# Side-chain changes in a minibinder for 2,5-diketo-D-gluconic acid reductase

The target is a bacterial 2,5-diketo-D-gluconic acid reductase.

Target sequence: MPKIKLNNGVDMPLVGLGVYKMDTPAECEKAIITAIEAGYRHIDTATLYGNEKAVGRAIKNCGIPREELFITTKLWVHDATESKAPQAFARSLEDLGLDYLDLYLLHTPFNDIYGAWRALEKLYANGDVRAIGVSNFDPATLQNLILGNQVTPAVNQIELHPFYQQNQAVAFNRSQGVVTESWSSFARGKNDLFTNEILVKIAQTHNVSVAQVVLRWLVQQDIVVIPKSVTPERIYSNLDVFSFNLSAEEMQLIASLDQNHTLFNDRTDPQVVVNTFNRYPDECK

Starting binder sequence: MKVYTAEEVLRATGPERARYIEQNRELRRRLRRRMPNPGDFYAFIDRYYAAGGDAELLAAALR

Here is the predicted structure of the unmutated complex.
């Protein structure tokens, strides 16, 4: 499994399984077991998803030693304060059935994120989590966090796909030693991604799927990906992205697809902040 | 052999910080196995730090 070295020396697999919006705990467990059989060692979840217990059961039953796995979860906005973050972390460890995490992220740039970051720094310093990071931080917010605190985030997980490539954010993350991780790498199929003329042509040239082209495009830039799938064939093929390379011309063709705006939530809109605070984790199963 | 405070770890940088964190992780796990009640574990950690990181206290707790 190809890995990227985080800014603190921890190795992170470039490809993981994302488990957002899996229909049932049983489907989530089955997808994780299938992914581990295929060679995945990296699982990304969050408290918001309501499936940390299902993830924990799959990890316990997968037959792979804990130290060979890379497990990420995320602190939800309501607990993103200095006083609440330690108990939320302890609850995530309990639900996952783990005694440490590999990566713990601030899920959103909202609430008391600087206090929450200080709590994460303490968890990191104690050895309870191997790396700490953020999600959905723009360059200015990330810069403010770095300058105001003692540990630079290892990862910033952001919306990143062919239609919103975030070149400025990626360049800024890299300039600070922060690894970029992509969520919604396939834009959840928006804008006809899987039938896009340019992506289909490149896929045909390499005899691979459009999904594999998109994931290769990301990992070739040292961007971590966490594709979601419950279909065994797709779980296997989404990992098979290291046996071919995209040419400079192909990379430029994909660059031309950038629309430079979010296809999901615009976090500069105050109503999006309100909506985020009104979202509660599903019952953990 | 010592368990570093968060302050000591965060003042350190680079490979030194990494070594302190790994040592903290290993030793705190060993202590938790001996003190399965979390209250006892945290009480010991407080006592250990109040004693200036007494190596004899730590060694005794890990036996």
């Amino acid at each position: 499994m190809p890995k990227i070295k985080l800014n603190n020396g921890v190795d992170m697999p470039l490809v993981g399984l994302g488990v957002y919006k899996m229909d049932t705990p049983a489907e989530c467990e089955k997808a994780i077991i299938t992914a581990i059989e295929a060679g995945y060692r990296h699982i990304d979840t969050a408290t918001l998803y309501g499936n940390e217990k299902a993830v924990g059961r799959a990890i316990k039953n997968c037959g792979i030693p804990r130290e060979e796995l890379f497990i990420t979860t995320k602190l939800w906005v309501h607990d993103a304060t200095e006083s609440k973050a330690p108990q939320a972390f302890a609850r995530s460890l309990e639900d996952l059935g783990l005694d440490y995490l590999d990566l713990y992220l601030l899920h959103t740039p909202f609430n008391d994120i600087y206090g929450a970051w200080r709590a994460l720094e303490k968890l990191y310093a104690n050895g309870d989590v191997r790396a700490i990071g953020v999600s959905n931080f723009d360059p200015a917010t990330l810069q403010n966090l770095i300058l105001g605190n003692q540990v630079t985030p290892a990862v910033n997980q952001i919306e990143l796909h062919p239609f919103y490539q975030q070149n400025q954010a990626v360049a800024f993350n890299r300039s600070q030693g922060v690894v970029t991780e992509s969520w919604s790498s396939f834009a959840r199929g928006k804008n006809d991604l899987f039938t896009n003329e340019i992506l289909v042509k490149i896929a045909q040239t390499h005899n691979v799927s459009v999904a594999q082209v998109v994931l290769r495009w990301l990992v070739q830039q040292d961007i971590v990906v966490i594709p979601k799938s419950v279909t065994p064939e797709r779980i296997y093929s989404n990992l098979d992205v290291f046996s071919f390379n995209l040419s400079a011309e192909e990379m430029q063709l994909i660059a031309s697809l950038d629309q430079n705006h979010t296809l999901f939530n615009d976090r500069t809109d105050p109503q999006v902040v309100v909506n985020t605070f009104n979202r509660y984790p599903d019952e953990c199963k | 052999m010592k368990v570093y405070t968060a302050e000591e770890v965060l003042r350190a940088t680079g490979p030194e910080r990494a070594r302190y964190i790994e040592q903290n992780r290993e030793l705190r796990r060993r202590l938790r196995r001996r003190m399965p009640n979390p209250g006892d574990f945290y009480a010991f950690i407080d006592r250990y730090y109040a004693a200036g990181g007494d190596a004899e206290l730590l060694a005794a707790a890990l036996r």

Every structure and every shift in binding described here is a computed prediction, untested by experiment.

## The binder's second and third helices

Arg28, in the binder's second helix, rests against the target's Asn126. What happens with glutamine in its place? Predicted binding is weaker, and the starting design stays. The variant cannot be placed reliably on the target, so its contacts are unknown. Glutamine is shorter and uncharged, and arginine's reach or charge may matter here.

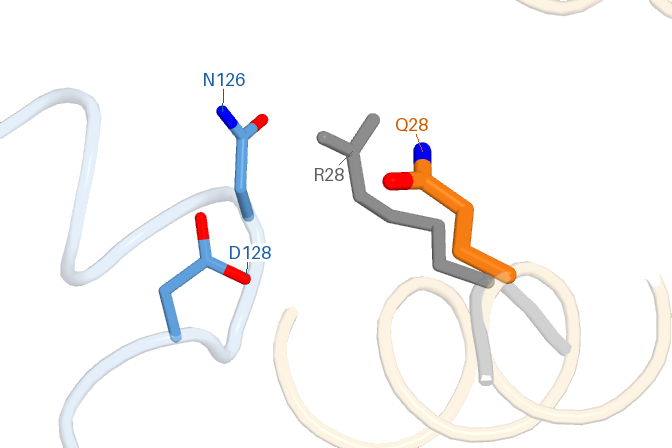
Glutamine in place of Arg28, overlaid on the earlier pose near the target's Asn126 and Asp128, with the old side chain gray, the new one orange and target residues blue. Here and below, any dashes link polar atoms that lie close in one sampled model; only those that persist from model to model count as bonds in the text.

The next round puts arginine in place of Ala18 in helix 2 and leucine in place of Pro38 in helix 3. Neither original residue touches the target consistently, so what should we expect? Predicted binding is stronger, and both changes are kept. Arg18 reaches the target's Asn8, Leu38 has no lasting contact, and the binder's Arg32 loses its salt bridge to the target's Asp128. The longer side chain at 18 may help, as may removing a proline from a helix, but the two effects cannot be separated.

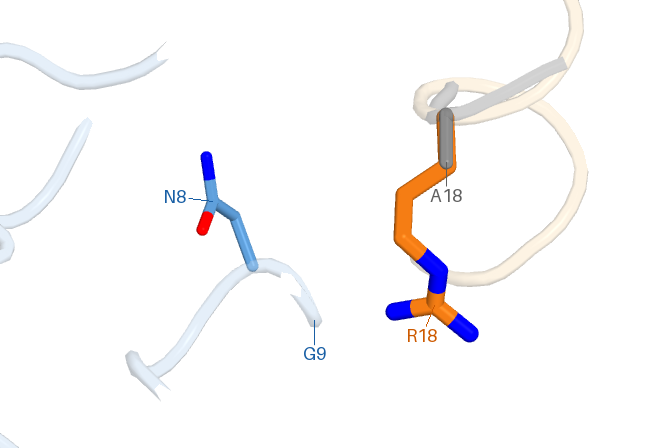
Arginine in place of Ala18, with the target's Asn8 and Gly9.

Tyr42, in helix 3, also has no regular partner on the target. What does phenylalanine in its place do? The best design so far stays, because predicted binding is much weaker. No dependable complex emerges, and the contacts do not explain why losing a hydroxyl costs so much.

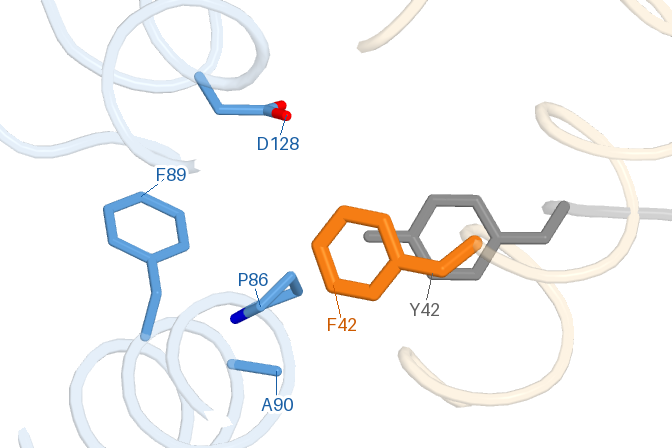
Phenylalanine in place of Tyr42, with the target's Pro86, Phe89, Ala90 and Asp128.

In helix 2, Arg25 sits close to the target's Arg130, which has the same charge. How does phenylalanine fare in place of Arg25? It makes predicted binding stronger and is carried forward. The ring lies against the target's Tyr100, Gly127 and Arg130, and the binder's Glu22 gains a salt bridge to Arg130. The likely benefit is that a repulsion gives way to a flat surface, well suited to an aromatic neighbour and an arginine.

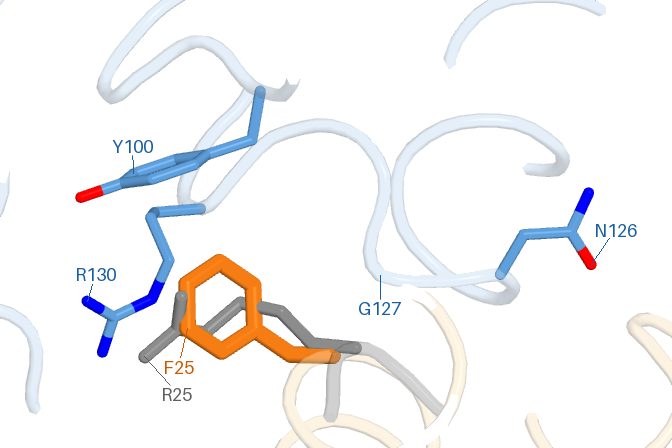
Phenylalanine in place of Arg25, with the target's Tyr100, Asn126, Gly127 and Arg130.

## Helix 1 and contacts across the binding face

Ala6, in helix 1, touches the target's Lys122, while Arg17, in helix 2, hydrogen bonds to the backbone of the target's Gln150. What follows from arginine in place of Ala6 and lysine in place of Arg17? Predicted binding becomes much weaker, and neither change is kept. The variant's position is uncertain. Arg6 might crowd and repel Lys122, or the shorter Lys17 might miss the hydrogen bond.

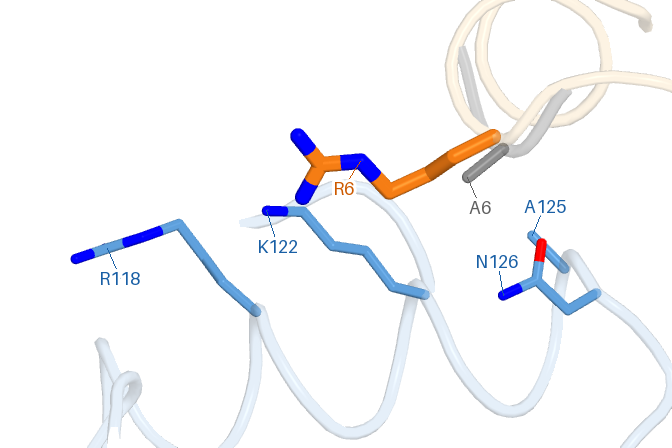
Arginine in place of Ala6, overlaid on the earlier pose near the target's Arg118, Lys122, Ala125 and Asn126.

By now the binder's Arg28 touches the target's Asn126, hydrogen bonds to its backbone and forms a salt bridge with Asp128. In helix 3, Leu38 grazes the target's Ala90, and Tyr49 has no stable contact. What if we have proline in place of Arg28, glutamine in place of Leu38 and phenylalanine in place of Tyr49? All are discarded, with predicted binding much weaker and no trustworthy pose. Proline is a natural suspect, since it removes arginine's polar groups and tends to disrupt a helix, but it is not tested alone.

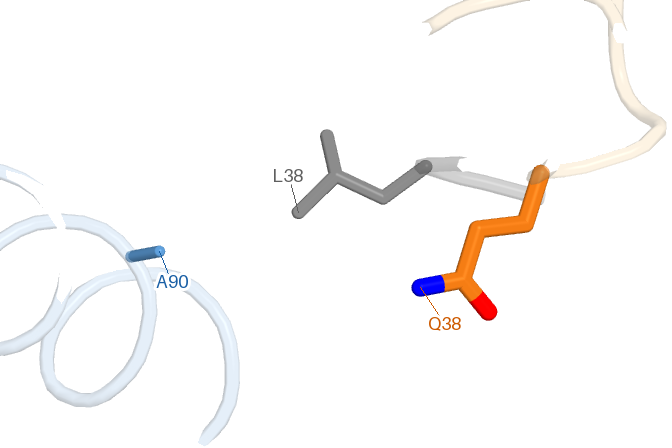
Glutamine in place of Leu38, overlaid on the earlier pose near the target's Ala90.

The binder's Tyr42 still makes no steady contact. How does phenylalanine in its place behave now that Phe25 is present? Predicted binding is weaker, so tyrosine stays. Phe42 finds no partner either. Elsewhere, the binder's Arg32 meets the target's Asp99 and its Ile21 leaves the target's Ala125, which suggests an indirect effect without really explaining it.

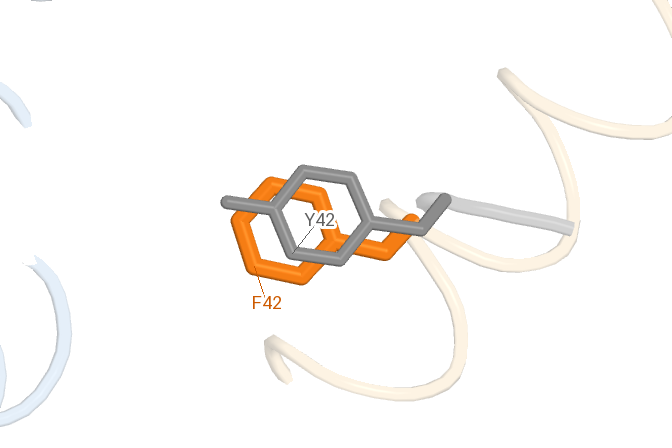
Phenylalanine in place of Tyr42, with no target residue near enough to draw.

Leu10, in helix 1, leans on the target's Ala125, and the binder's Glu22 has its salt bridge to Arg130. What comes of arginine in place of Leu10 and alanine in place of Glu22? The result is much weaker predicted binding, and the pair is dropped. Arg10 touches the target's Gln150 and makes a backbone hydrogen bond with it, but Ala22 touches nothing reliably. The binder's Arg28 gains the target's Gly127, while Ile21 loses Ala125. The new contacts apparently cannot make up for the lost salt bridge, the lost nonpolar cover over Ala125, or both.

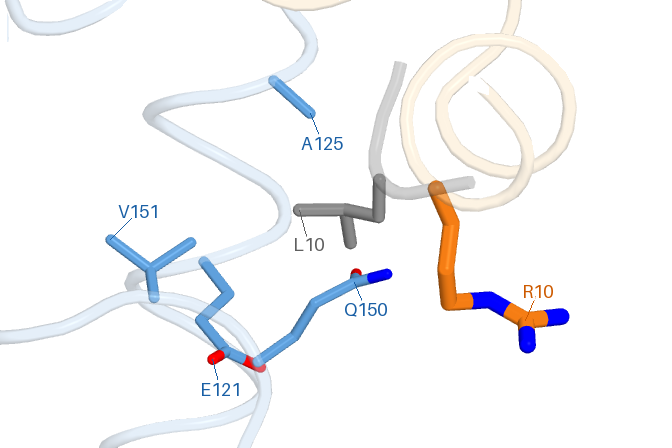
Arginine in place of Leu10, with the target's Glu121, Ala125, Gln150 and Val151.

Another round puts glutamate in place of Leu10, the neighbour of the target's Ala125, and asparagine in place of Phe25, which covers the target's Tyr100, Gly127 and Arg130. Which way does the prediction move? Predicted binding is much weaker, and the best design so far is unchanged. With no credible pose, we can only infer that polar side chains suit one or both of these sites poorly.

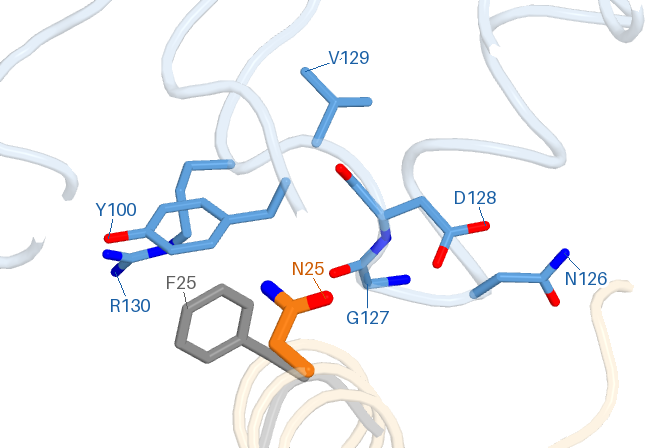
Asparagine in place of Phe25, overlaid on the earlier pose near the target's Tyr100, Asn126, Gly127, Asp128, Val129 and Arg130.

## The opening loop and the arginines of helix 2

Val3 lies in the binder's opening loop, with no consistent target contact. What does leucine in its place bring? Predicted binding is stronger, and Leu3 joins the design. It has no steady contact itself, but the binder's Arg29 and Arg32 now lie against the target's Asp99, and Arg29 hydrogen bonds to the backbone of Gly127. Leucine may alter how the binder's helices settle, though that is only an inference.

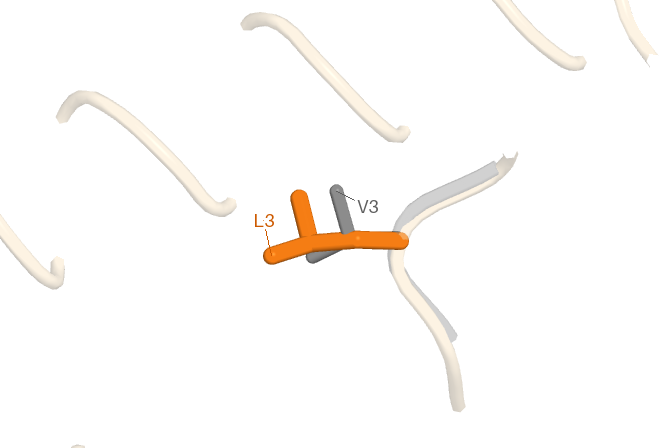
Leucine in place of Val3, with no target residue within drawing range.

The binder's Arg17 bonds to the backbone of the target's Gln150. Arg28 engages the target's Asn126, Gly127 and Asp128, and Arg29 engages Asp99, Tyr100 and Gly127, each using a salt bridge and hydrogen bonding to the backbone. What happens with asparagine in place of Arg17 and tyrosine in place of both Arg28 and Arg29? Much weaker binding is predicted, and the arginines stay. The variant has no well-defined placement. Taking positive charges away from the target's aspartates is a plausible cause, though no single change can be blamed.

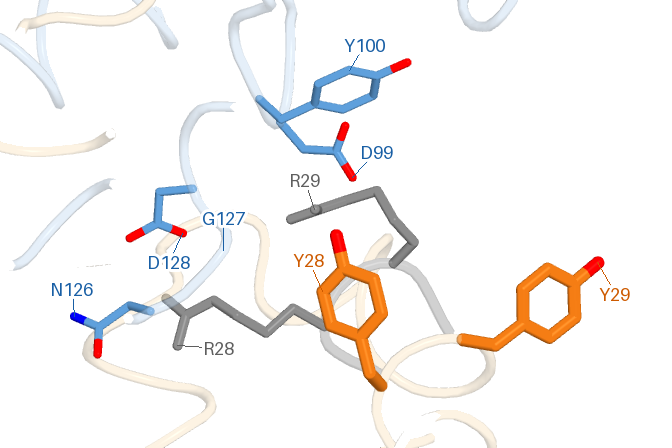
Tyrosines in place of Arg28 and Arg29, overlaid on the earlier pose near the target's Asp99, Tyr100, Asn126, Gly127 and Asp128.

What about tyrosine in place of Arg28 alone, at that same site beside the target's Asn126, Gly127 and Asp128? Predicted binding comes out weaker, and arginine is retained. Tyr28 touches Asn126 and Asp128 but makes neither the salt bridge nor the backbone hydrogen bond, while the binder's Leu38 gains contact with the target's Ala90. Together with the glutamine result, this suggests a preference for a long, positive side chain.

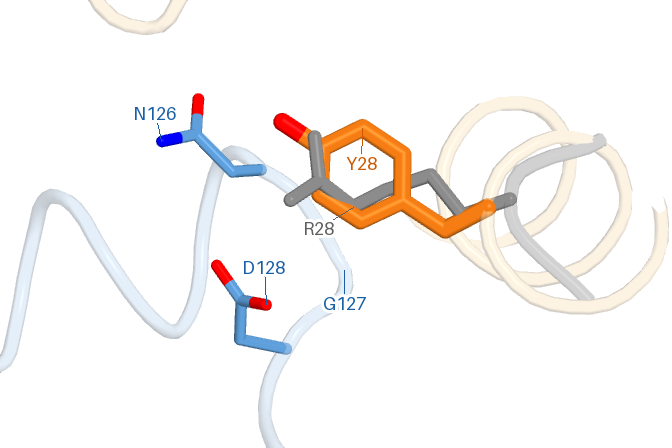
Tyrosine in place of Arg28, with the target's Asn126, Gly127 and Asp128.

The binder's Phe25 covers the target's Tyr100, Gly127 and Arg130, and Arg29 links to Asp99, Tyr100 and Gly127. How do tryptophan in place of Phe25 and alanine in place of Arg29 fare? Together they make predicted binding much weaker, and neither is adopted. Trp25 keeps the same partners, whereas Ala29 keeps none. That points to the loss of Arg29, although a cost from the larger ring cannot be excluded.

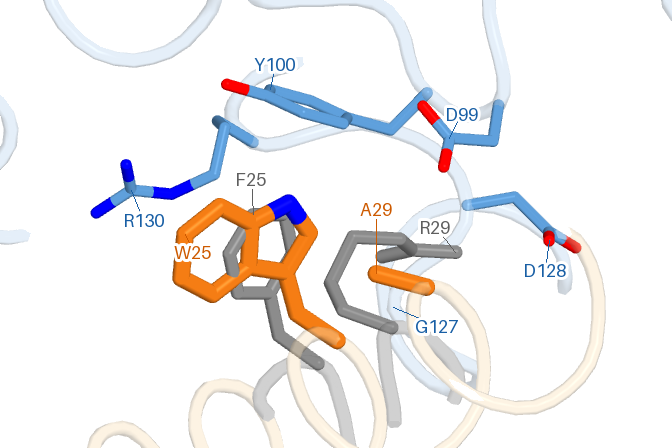
Tryptophan in place of Phe25 and alanine in place of Arg29, with the target's Asp99, Tyr100, Gly127, Asp128 and Arg130.

## Helix 3 and the middle of helix 2

Tyr42 and Ile45 in helix 3, and Gly53 in a binder loop, all lack steady target contacts. What follows from phenylalanine in place of both Tyr42 and Ile45, with glutamine in place of Gly53? Predicted binding is stronger, and all three go forward. Phe42 now meets the target's Leu93 and Glu94, and Leu38 settles against Gly97, Leu98 and Asp99. Phe45 and Gln53 stay out of regular contact. The binder's Phe25 loses the target's Gly127, and Arg28 lets go of Asn126. Helix 3 seems to sit differently, bringing nonpolar side chains onto the target. Since Phe42 alone weakens predicted binding in earlier designs, any benefit from it appears to depend on the surrounding sequence.

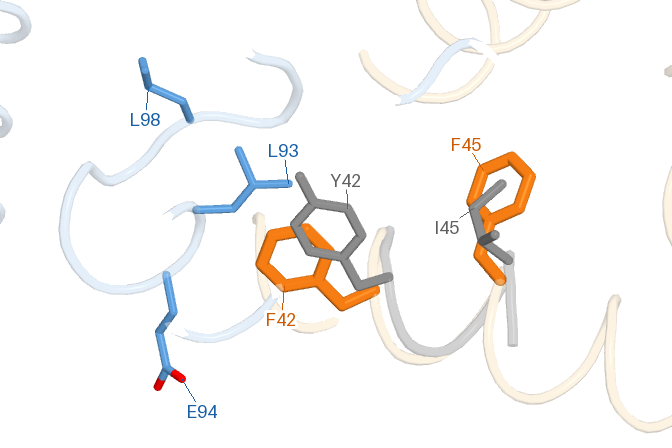
Phenylalanines in place of Tyr42 and Ile45, with the old binder overlaid on the new pose near the target's Leu93, Glu94 and Leu98.

In the binder's opening loop, Tyr4 brushes the target's Asn126. Phe25 touches the target's Tyr100 and Arg130, and Phe41, in helix 3, touches Asp99. What if we have valine in place of Tyr4, leucine in place of Phe25 and tyrosine in place of Phe41? The set is rejected, as predicted binding is much weaker. Val4 has no lasting contact, Leu25 reaches only Gly127, and Tyr41 stays on Asp99. The binder's Arg28 regains its hydrogen bond to the Asn126 backbone, but Arg29 loses its salt bridge to Asp99. Losing that bridge and the ring at 25 could both contribute.

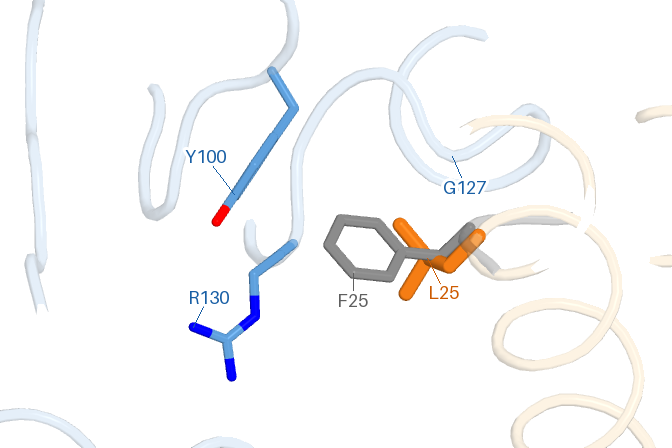
Leucine in place of Phe25, with the target's Tyr100, Gly127 and Arg130.

Asn24, in helix 2, hydrogen bonds to the backbone of the target's Ala125 and touches Asn126. What does isoleucine do in its place? Weaker predicted binding leaves asparagine in the design. Ile24 only skims Ala125, Asn126 and Gly127, and its side chain cannot hydrogen bond. The binder's Arg28 gains bonds to the target's Asp99 and Gly127 backbones and contact with Asp128, but Arg29 loses Tyr100 and its Asp99 salt bridge. Asn24 probably helps hold helix 2 in register.

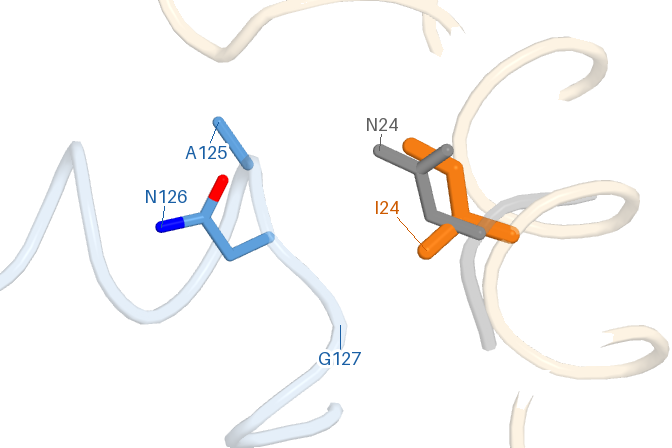
Isoleucine in place of Asn24, with the target's Ala125, Asn126 and Gly127.

Leu38, in helix 3, lies along the target's Gly97, Leu98 and Asp99. What happens with valine in its place? Predicted binding is weaker, and leucine remains. Val38 makes no sustained contact, and although the binder's Phe42 gains Asp99, its Tyr49 loses contact with the target's Asn126. Valine is probably too short to reach this loop, and it is also less suited to a helix.

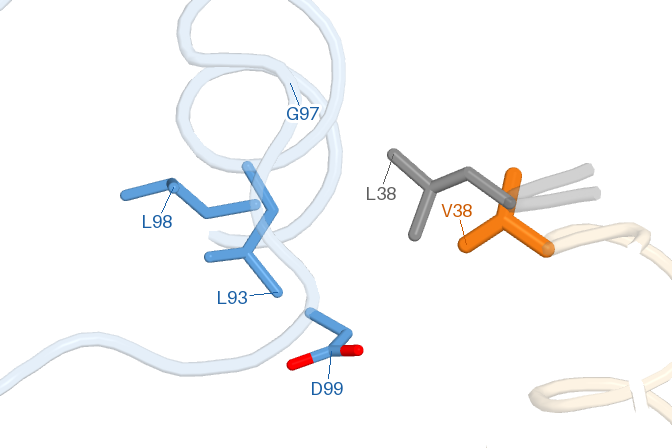
Valine in place of Leu38, with the target's Leu93, Gly97, Leu98 and Asp99.

## The whole interface

The best design overall carries Leu3, Arg18, Phe25, Leu38, Phe42, Phe45 and Gln53. Its predicted binding is much stronger than that of the starting design, and its interface is modelled with confidence.

Final binder sequence: MKLYTAEEVLRATGPERRRYIEQNFELRRRLRRRMPNLGDFFAFFDRYYAAGQDAELLAAALR

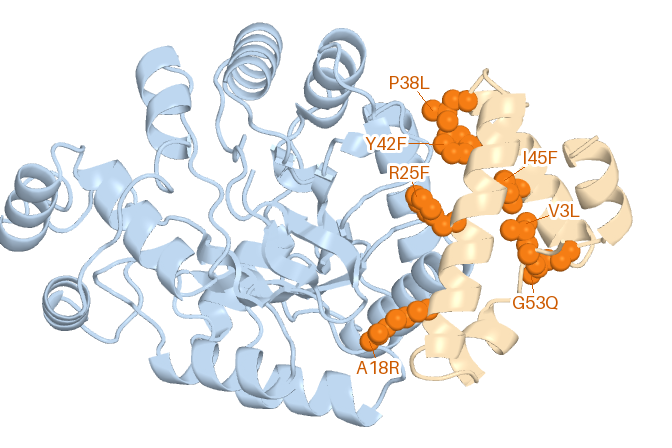
The whole final complex, with the target pale blue, the binder pale orange and the side chains that differ from the start as orange spheres.

What, then, does this target want from a binder? In helix 2, the predictions favor arginines at 28, 29 and 32 facing the target's Asp128 and Asp99, with the most direct evidence for Arg28. They favor an aromatic ring at 25 against the target's Tyr100 and Arg130, and a hydrogen-bonding asparagine at 24 for the backbone of Ala125. The binder's Arg17 and Arg18 extend the interface to the target's Gln150 and Asn8, though neither is tested alone.

On either side, the favored contacts are largely nonpolar. The binder's Ala6, Val9, Leu10 and Ile21 cover the target helix between Glu121 and Ala125. In helix 3, Leu38 and Phe41 meet the target's loop around Asp99, Tyr49 meets Asn126, and Phe42 reaches Leu93 and Glu94 once Phe45 and Gln53 are present. Leucine is also favored at 3, despite having no steady contact.

The predictions argue against a positive charge at 25, a neutral replacement for Arg28, isoleucine at 24 and shortening Leu38 to valine. With less certainty, because the changes come in combinations, they also discourage removing Arg29 or placing charged side chains at 6 and 10.